Scientist: Our target is YunG, an uncharacterized Bacillus subtilis protein: MEHVKYILKQSWSRHSSSKWTEECPSCGQCGVTALVIQDHFGGTIFKTRVDESWHFYNSINGVVYDFTSEQFQAPIEYQHIPSSREEAFLDTNEEQYQHLREAFSRHMNSISEET

The starting antibody Fv is: VH: QVQLVQSGAEVKKPGSSVKVSCKASGYNILTHHIEWVRQAPGQGLEWMGIIIPIFDNADYNQRFKGRVTITADESTSTAYMELSSLRSEDTAVYYCARNRPNGVGYFGLWGQGTLVTVSS VL: DIVMTQTPLSLSVTPGQPASISCRSSQSLDDGGGANSLHWYLQKPGQSPQLLIYEVSNRDSGVPDRFSGSGSGTDFTLKISRVEAEDVGVYYCMQSIDQKTTFGQGTKLEIK

Modelled complex:
């Protein structure tokens, strides 16, 4: 859990979301992050309503993970509504997705270099 | 020399438990998923379950539900499979295998296997 | 569960002759992304299984080019263009479309 949060924080940038800042690296990243996490770990994509927008997150082996929850100032309500890669992709684009996917893979591989 | 090194053969009585270890040597266990597969004498391969070590998150074949527990220890780079309430039909070679890089799919690296014999 | 059916279950081949092994799944293995979730393993006598072909047709590193895989949907084939003595063992297909992995029954290859 904490390893993946660290890797994501290293991988998020303005190239994976235009809302990225040093103070909020997870801002605007929920759709693209849900896609990349599913690529690496499988599982399903869930969604919940936050204000006027959909918020995307992951379920892996029946356990719910929201890696971009730190973008919210207060706890949100998780409805666990099934979603899809197609819906999550509407929240991003091919360039942003490929950028995060490559950055995440690079930082994942660097774990083995620390040993 | 990236390899998966398993613990040695075991002989067990019915009703007991066995815990097989699978050490990731030459790489960090957190970077790949680990699968467990068994093979009874003269039989085919049977998938038992998966561990995602970086999440410490496992899933199991329903045929073993309630009897199998799969875990990983980051500090020793080792995965474990524990099978409880052993029966004679659990006599098999137990393999760990490493999934493909950066995802789930094919099993590119296999341990040497651990023979578990269940007899009275 | 997706059932994987191999034919034949046993094969006896003269060295230098071709061999063909069929694998059929109870459900389509097309995952919508163009990657097929069907893989082949060889287990030589007394050894662990080893990856032979991944994602239908890709040879693993070090696998001779006399091995080839093909197929789609529910029907898949492993071919050996010229069987050699070192090819003896049991061949398994495996599906990975939904993480609930299943193997075929195995095909034992022997030399005549």
């Amino acid at each position: 859990m904490e390893h993946v949060k660290y890797i994501l924080k290293q991988s998020w940038s303005r190239h994976s979301s235009s809302k990225w800042t040093e103070e909020c690296p997870s801002c605007g990243q929920c759709g693209v992050t849900a896609l990349v996490i599913q690529d690496h770990f499988g599982g399903t994509i869930f969604k919940t309503r936050v204000d006027e927008s959909w918020h995307f997150y992951n379920s892996i082996n029946g356990v719910v993970y929201d890696f971009t929850s730190e973008q919210f100032q207060a706890p949100i309500e998780y409805q666990h509504i099934p979603s899809s890669r197609e819906e999550a992709f509407l929240d991003t684009n091919e360039e942003q997705y490929q950028h995060l996917r490559e950055a995440f893979s690079r930082h994942m591989n660097s774990i083995s270099e620390e040993t | 020399q990236v390899q998966l090194v398993q613990s040695g053969a075991e002989v067990k009585k019915p009703g007991s438990s066995v815990k097989v270890s699978c050490k990731a040597s030459g790489y960090n266990i957190l970077t790949h998923h680990i699968e467990w597969v068994r093979q009874a004498p003269g039989q085919g391969l049977e998938w038992m379950g998966i561990i995602i070590p970086i999440f410490d998150n496992a899933d199991y074949n329903q045929r073993f539900k309630g009897r199998v527990t799969i875990t990983a220890d980051e500090s020793t780079s080792t995965a474990y499979m524990e099978l409880s309430s052993l029966r004679s039909e659990d006599t098999a070679v137990y393999y760990c295998a490493r999934n493909r890089p950066n995802g789930v799919g094919y099993f590119g690296l296999w341990g040497q296997g651990t023979l578990v014999t269940v007899s009275s | 569960d997706i059932v994987m059916t191999q034919t034949p279950l046993s094969l006896s081949v003269t060295p230098g002759q071709p061999a063909s092994i069929s694998c059929r799944s109870s459900q389509s293995l097309d995952d919508g992304g163009g990657a097929n979730s069907l893989h082949w393993y060889l287990q030589k006598p007394g050894q662990s299984p080893q990856l032979l072909i991944y994602e239908v047709s890709n040879r693993d590193s070090g696998v001779p080019d006399r091995f080839s895989g093909s197929g789609s949907g529910t029907d898949f084939t492993l071919k050996i263009s010229r069987v050699e003595a070192e090819d003896v063992g049991v061949y398994y297909c495996m599906q990975s479309i939904d993480q609930k992995t299943t193997f075929g029954q195995g095909t034992k290859l022997e030399i005549k």

How does it sit?

Colleague: VH Ile54 and VH Phe55 rest on a hydrophobic patch around target Val4 and Phe41, while CDR-H1 reaches target Ile111. These structures and all binding changes come from computer prediction, not lab measurement. Numbering is sequential along each chain, and residues without a VH or VL label are the target's.

Scientist: VH Asn28 touches Ile111 and Thr115, and VH Ile52 meets Phe41. Give me a call on VH Asn28His with VH Ile52Val: keep, cut, or indifferent?

Colleague: Indifferent; predicted binding is flat, so the start remains the parent. Histidine adds a backbone hydrogen bond to Ser112, while the shorter valine only grazes Phe41, possibly offsetting that gain.

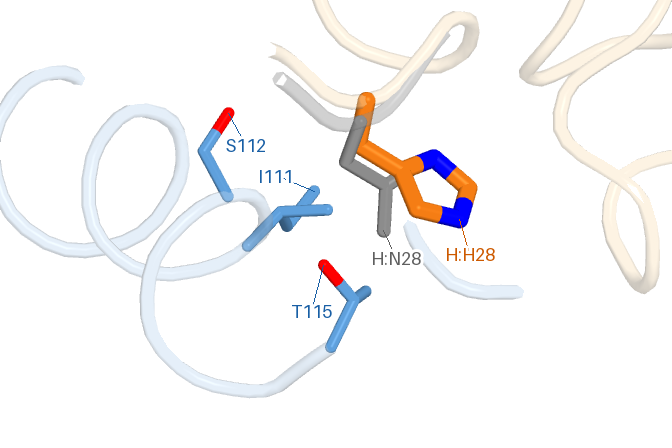
VH Asn28His, old side chain gray and new orange, with target Ile111, Ser112 and Thr115 in blue. In every panel, a dashed line is a polar contact in that particular model; the description keeps to bonds found in a majority of the models.

Scientist: VH His33 contacts His40 and Phe41, VH Ala58 grazes Asn61, and VH Asn102 leans on His40. With VH His33Glu, VH Ala58Pro and VH Asn102Ser, does the design hold on as well?

Colleague: Yes, about as well in the prediction, so the parent stays. Glutamate and serine largely lose those contacts, and proline still grazes Asn61. New contacts with Asn61 elsewhere may compensate.

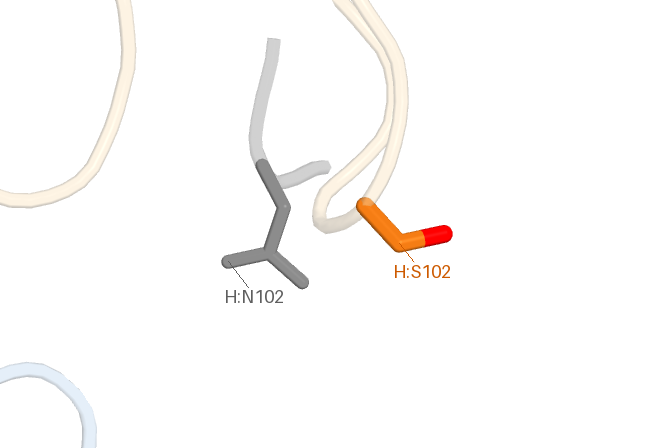
VH Asn102Ser, with the old binder overlaid on the new pose and no target residue close enough to draw.

Scientist: VL Asp98 has no steady contact, and VL Gln99 brushes Phe41, Gly42 and Asn61. What's the binding outcome of VL Asp98Glu with VL Gln99Asn?

Colleague: No meaningful predicted shift, so neither is kept. Asparagine hydrogen-bonds to Asn61 and the Phe41 backbone, but some VH packing is lost, perhaps cancelling the benefit.

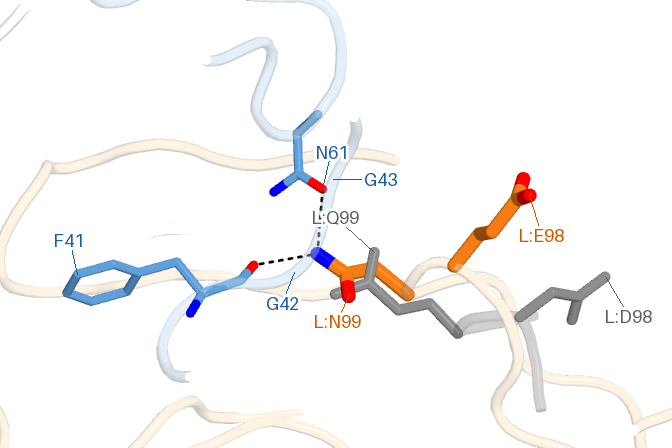
VL Gln99Asn and VL Asp98Glu, with target Phe41, Gly42, Gly43 and Asn61.

Scientist: VH Ile52 meets Phe41, VH Gly103 skims Asp39 and His40, and VH Gly105 has no steady partner. Which way do VH Ile52Val, VH Gly103Pro and VH Gly105Gln shift affinity?

Colleague: Upward; predicted affinity rises, and this becomes the parent. None of the new residues makes firm contact, though VH His33 gains a hydrogen bond to the Phe41 backbone. Replacing two flexible glycines may steady CDR-H3, but no replacement can be credited alone.

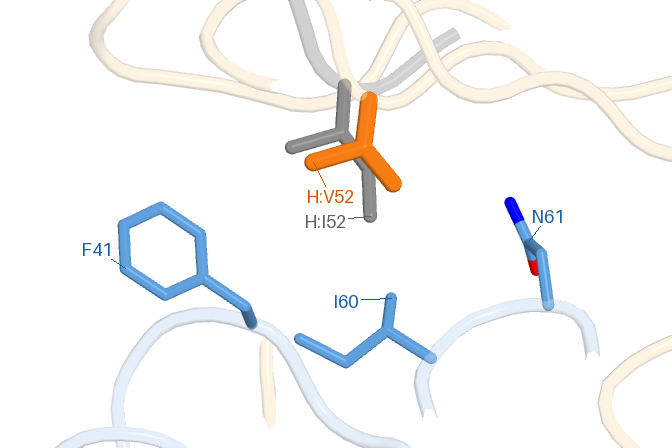
VH Ile52Val, with target Phe41, Ile60 and Asn61.

Scientist: VH Ala58 and VL Gln99 lightly touch the Asn61 area, while VL Leu29 makes no steady contact. Do VH Ala58Thr, VL Leu29Ala and VL Gln99Gly push affinity up or down?

Colleague: Neither direction, the prediction suggests, and the parent stands. CDR-H1 gains contacts with Ile111 and Thr115 but loses its hydrogen bond to Phe41, plausibly an even trade.

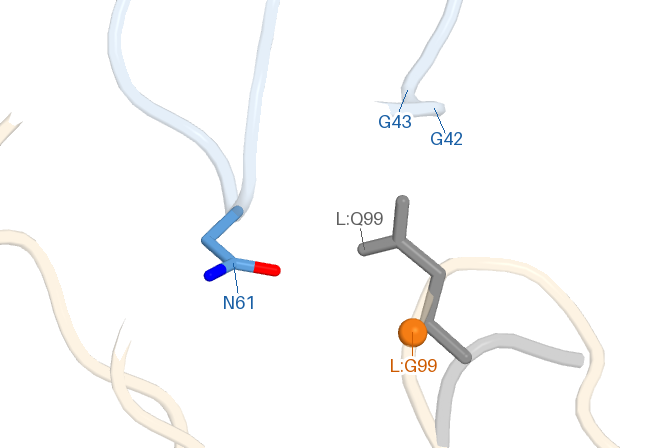
VL Gln99Gly, with target Gly42, Gly43 and Asn61.

Scientist: VH Gly26 lacks a partner, VH Asn28 touches Ile111, and VH Leu30 lies against His3. Keep or cut VH Gly26Arg, VH Asn28His and VH Leu30Asn?

Colleague: Cut; predicted binding probably worsens. Arginine finds no partner, and histidine extends to Ser112 and Thr115, but the polar asparagine scarcely reaches His3. Losing leucine's packing may be the cost.

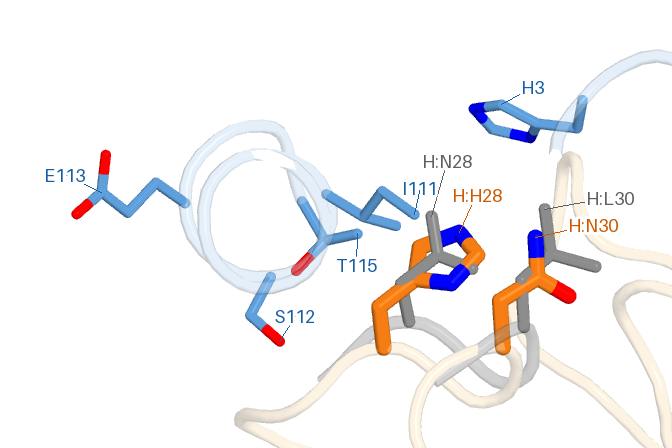
VH Asn28His and VH Leu30Asn, with target His3, Ile111, Ser112 and Thr115.

Scientist: VH Asn102 contacts Gln38 and Asp39, VL Asp31 is unengaged, and VL Gln99 skims Gly42, Gly43 and Asn61. Does the design with VH Asn102Ser, VL Asp31Val and VL Gln99Asn hold on as well?

Colleague: Yes, and even better as modelled, making it the parent. Serine bonds backbone to backbone with Asp39, and valine stays unengaged. The new asparagine meets Gly42 and hydrogen-bonds to Asn61 and the Phe41 backbone. Its shorter amide seems to fit, yet it and the serine each appear in an earlier neutral design, so context probably matters.

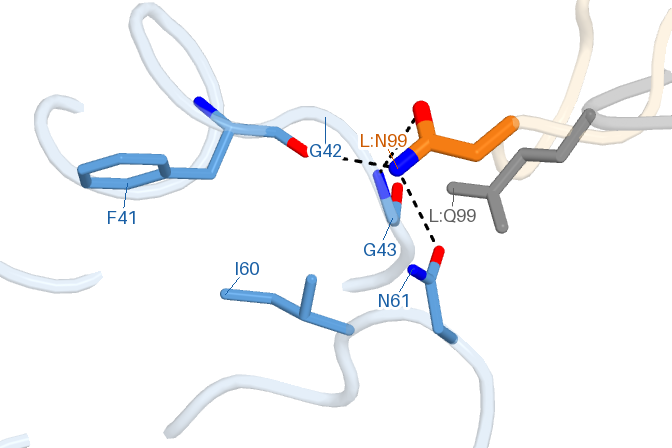
VL Gln99Asn, with target Phe41, Gly42 and Asn61.

Scientist: VH Asn28 touches Ile111 and Thr115, VH Ile34 has no target partner, and VH Gln105 now rests on Gly42. What comes of VH Asn28His, VH Ile34Leu and VH Gln105Asn?

Colleague: A reduction in predicted binding, so all are dropped. Histidine adds Ser112, but the shorter asparagine loses Gly42, and contacts with Met1, Asp39 and Phe41 slip elsewhere. Lost reach or altered packing inside VH could be responsible.

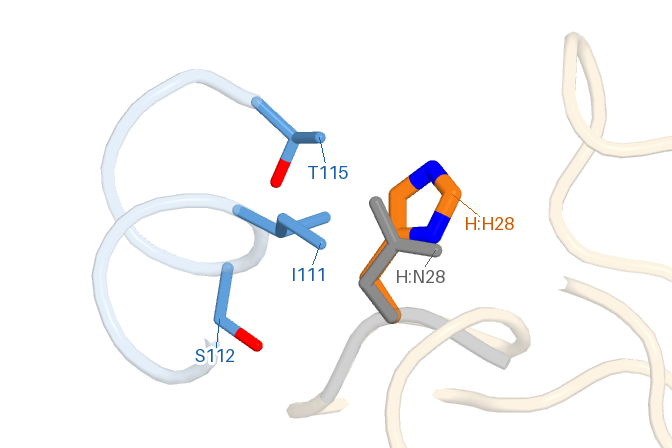
VH Asn28His, with target Ile111, Ser112 and Thr115.

Scientist: VH Pro103 meets Asp39 and Arg85, VH Val104 is unengaged, and VH Gln105 touches Gly42. Predict the direction for VH Pro103Gly, VH Val104Pro and VH Gln105Phe.

Colleague: Neither; affinity is expected to stay level, so the parent remains. Glycine makes a backbone hydrogen bond with Asp39, phenylalanine spreads over His40, Phe41 and Gly42, and proline finds no partner. Packing lost elsewhere may balance the gains.

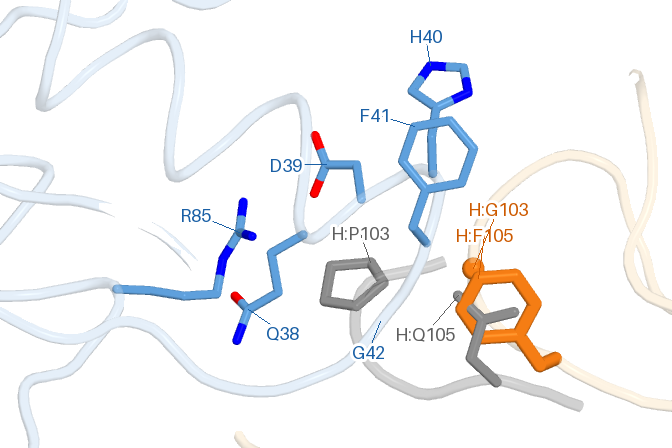
VH Gln105Phe and VH Pro103Gly, with target Asp39, His40, Phe41, Gly42 and Arg85.

Scientist: VH Asn28 still touches Ile111 and Thr115, VH Ala58 grazes Asn61, and VL Ser96 lacks steady contact. I'd welcome your opinion on VH Asn28His, VH Ala58Pro and VL Ser96Asn: affinity up or down?

Colleague: Up slightly in the prediction, giving a new parent. Histidine adds packing and a backbone hydrogen bond at Ser112, while the others gain nothing directly. Its ring may suit this helix end, although earlier designs carrying it show no improvement.

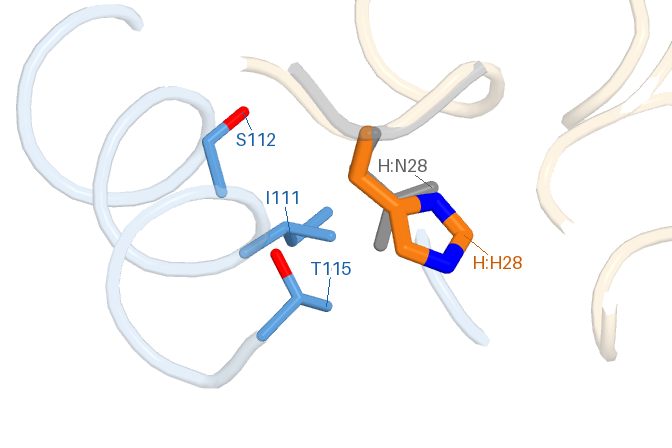
VH Asn28His beside target Ile111, Ser112 and Thr115.

Scientist: VH Ile54 contacts Met1, His3, Val4, Phe41 and Met108, VH Pro58 brushes Asn61, and VL Asp98 now meets Thr44. Your call on VH Ile54Val, VH Pro58Arg and VL Asp98His?

Colleague: Indifferent; computed binding is flat, and none is kept. Arginine and histidine make little or no contact. Valine loses Met108 but retains the rest of the patch, which apparently suffices.

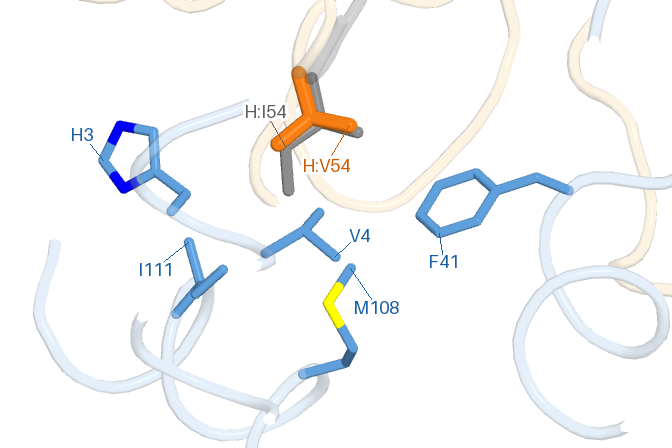
VH Ile54Val, with target His3, Val4, Phe41 and Met108.

Scientist: VH Asn99 skims His40, while VL Gly32 and VL Gly33 have no steady partners. Does binding hold up with VH Asn99Gln, VL Gly32Glu and VL Gly33Arg?

Colleague: Yes, about equally as modelled, so the parent stays. Glutamine loses touch, glutamate reaches Ser84 and Arg85, and arginine reaches Gln38 and Arg85. These polar contacts may only repay the cost of shedding water.

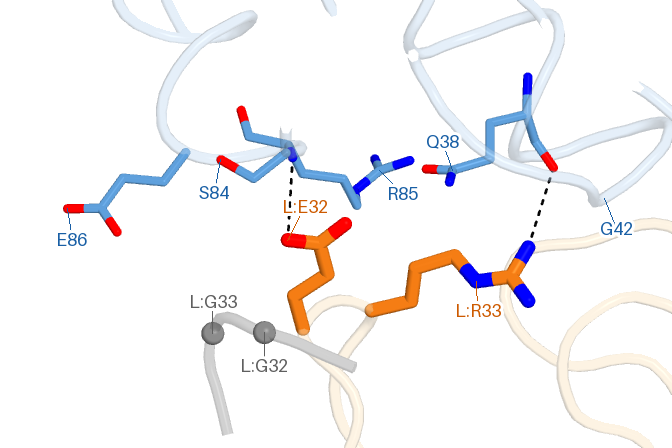
VL Gly32Glu and VL Gly33Arg, with target Gln38, Ser84 and Arg85.

Scientist: VH Leu30 touches His3 and Ile111. VH Phe55 nestles among Met1, Val4, Phe41, Ile60, Tyr65 and Phe67, and VH Asn57 hydrogen-bonds to Ile60, Asn61 and Tyr65. What's the outcome of VH Leu30Tyr, VH Phe55Tyr and VH Asn57Gln?

Colleague: A large reduction in predicted binding, and all are rejected. The binder's placement is too uncertain to read contacts from. Burying a hydroxyl in the hydrophobic pocket, lengthening a well-placed amide or crowding CDR-H1 could each contribute.

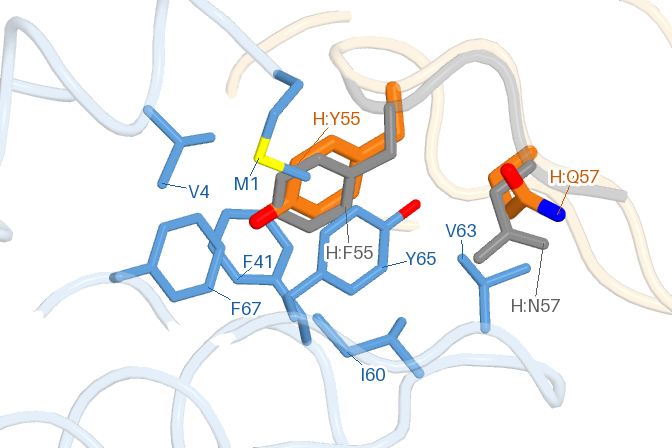
VH Phe55Tyr and VH Asn57Gln, with target Val4, Phe41, Ile60, Tyr65 and Phe67.

Scientist: VH His28 covers Ile111, Ser112 and Thr115, VH Gln105 contacts Asp39 and Gly42, and VL Asp98 meets Thr44. Which way does affinity move with VH His28Ser, VH Gln105Lys and VL Asp98Asn?

Colleague: Downward; predicted affinity drops, so the parent stands. Lysine bonds to the Asp39 and His40 backbones, but serine packs less, asparagine leaves Thr44, and VH His33 loses its hydrogen bond to Phe41. Those losses probably outweigh the gain.

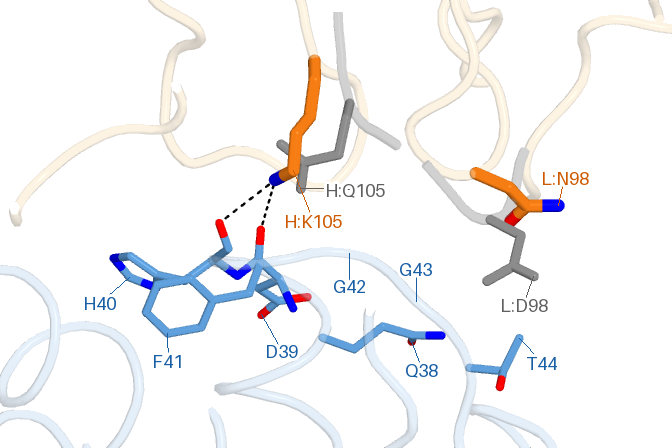
VH Gln105Lys and VL Asp98Asn, with target Gln38 through Thr44.

Scientist: VH His33 lies against Phe41 and bonds to its backbone, while VH Val104 is unengaged. Do VH His33Asn and VH Val104Thr push affinity up or down?

Colleague: Up, by prediction, and both are kept. Asparagine makes the same contacts and threonine makes no steady ones, so the contacts don't explain the gain.

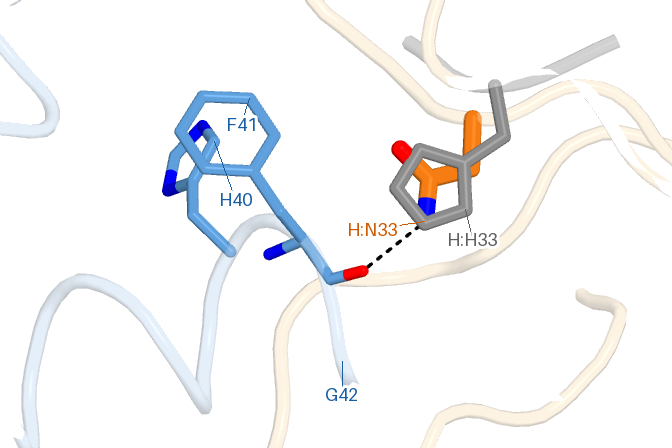
VH His33Asn, with target His40, Phe41 and Gly42.

Scientist: Which design is best overall?

Colleague: That last one, predicted to bind far better than the start: VH: QVQLVQSGAEVKKPGSSVKVSCKASGYHILTHNIEWVRQAPGQGLEWMGIIVPIFDNPDYNQRFKGRVTITADESTSTAYMELSSLRSEDTAVYYCARNRPSPTQYFGLWGQGTLVTVSS VL: DIVMTQTPLSLSVTPGQPASISCRSSQSLDVGGGANSLHWYLQKPGQSPQLLIYEVSNRDSGVPDRFSGSGSGTDFTLKISRVEAEDVGVYYCMQNIDNKTTFGQGTKLEIK

Its VH carries Asn28His, His33Asn, Ile52Val, Ala58Pro, Asn102Ser, Gly103Pro, Val104Thr and Gly105Gln. Its VL carries Asp31Val, Ser96Asn and Gln99Asn.

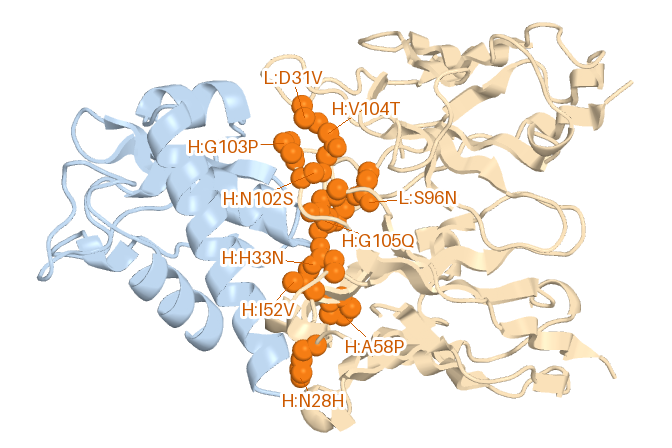
The final complex, target pale blue and binder pale orange, with side chains that differ from the start as orange spheres.

Scientist: So what does this target want?

Colleague: The predictions favor a hydrophobic center against Val4 and Phe41, with phenylalanine at VH 55 and isoleucine or valine at VH 54. Around it, they favor short amides: asparagines at VH 33, VH 57 and VL 99 bond to the Phe41 and Ile60 backbones and to Asn61. VH His28 and VH Leu30 cover Ile111, while VH Ser102 and VH Gln105 hold the Asp39 backbone.

They argue against enlarging VH 30, 55 and 57 together, and more tentatively against asparagine at VH 30 or asparagine or lysine at VH 105, all seen only alongside other replacements. Extra polar contacts at the rim don't reliably improve predicted binding.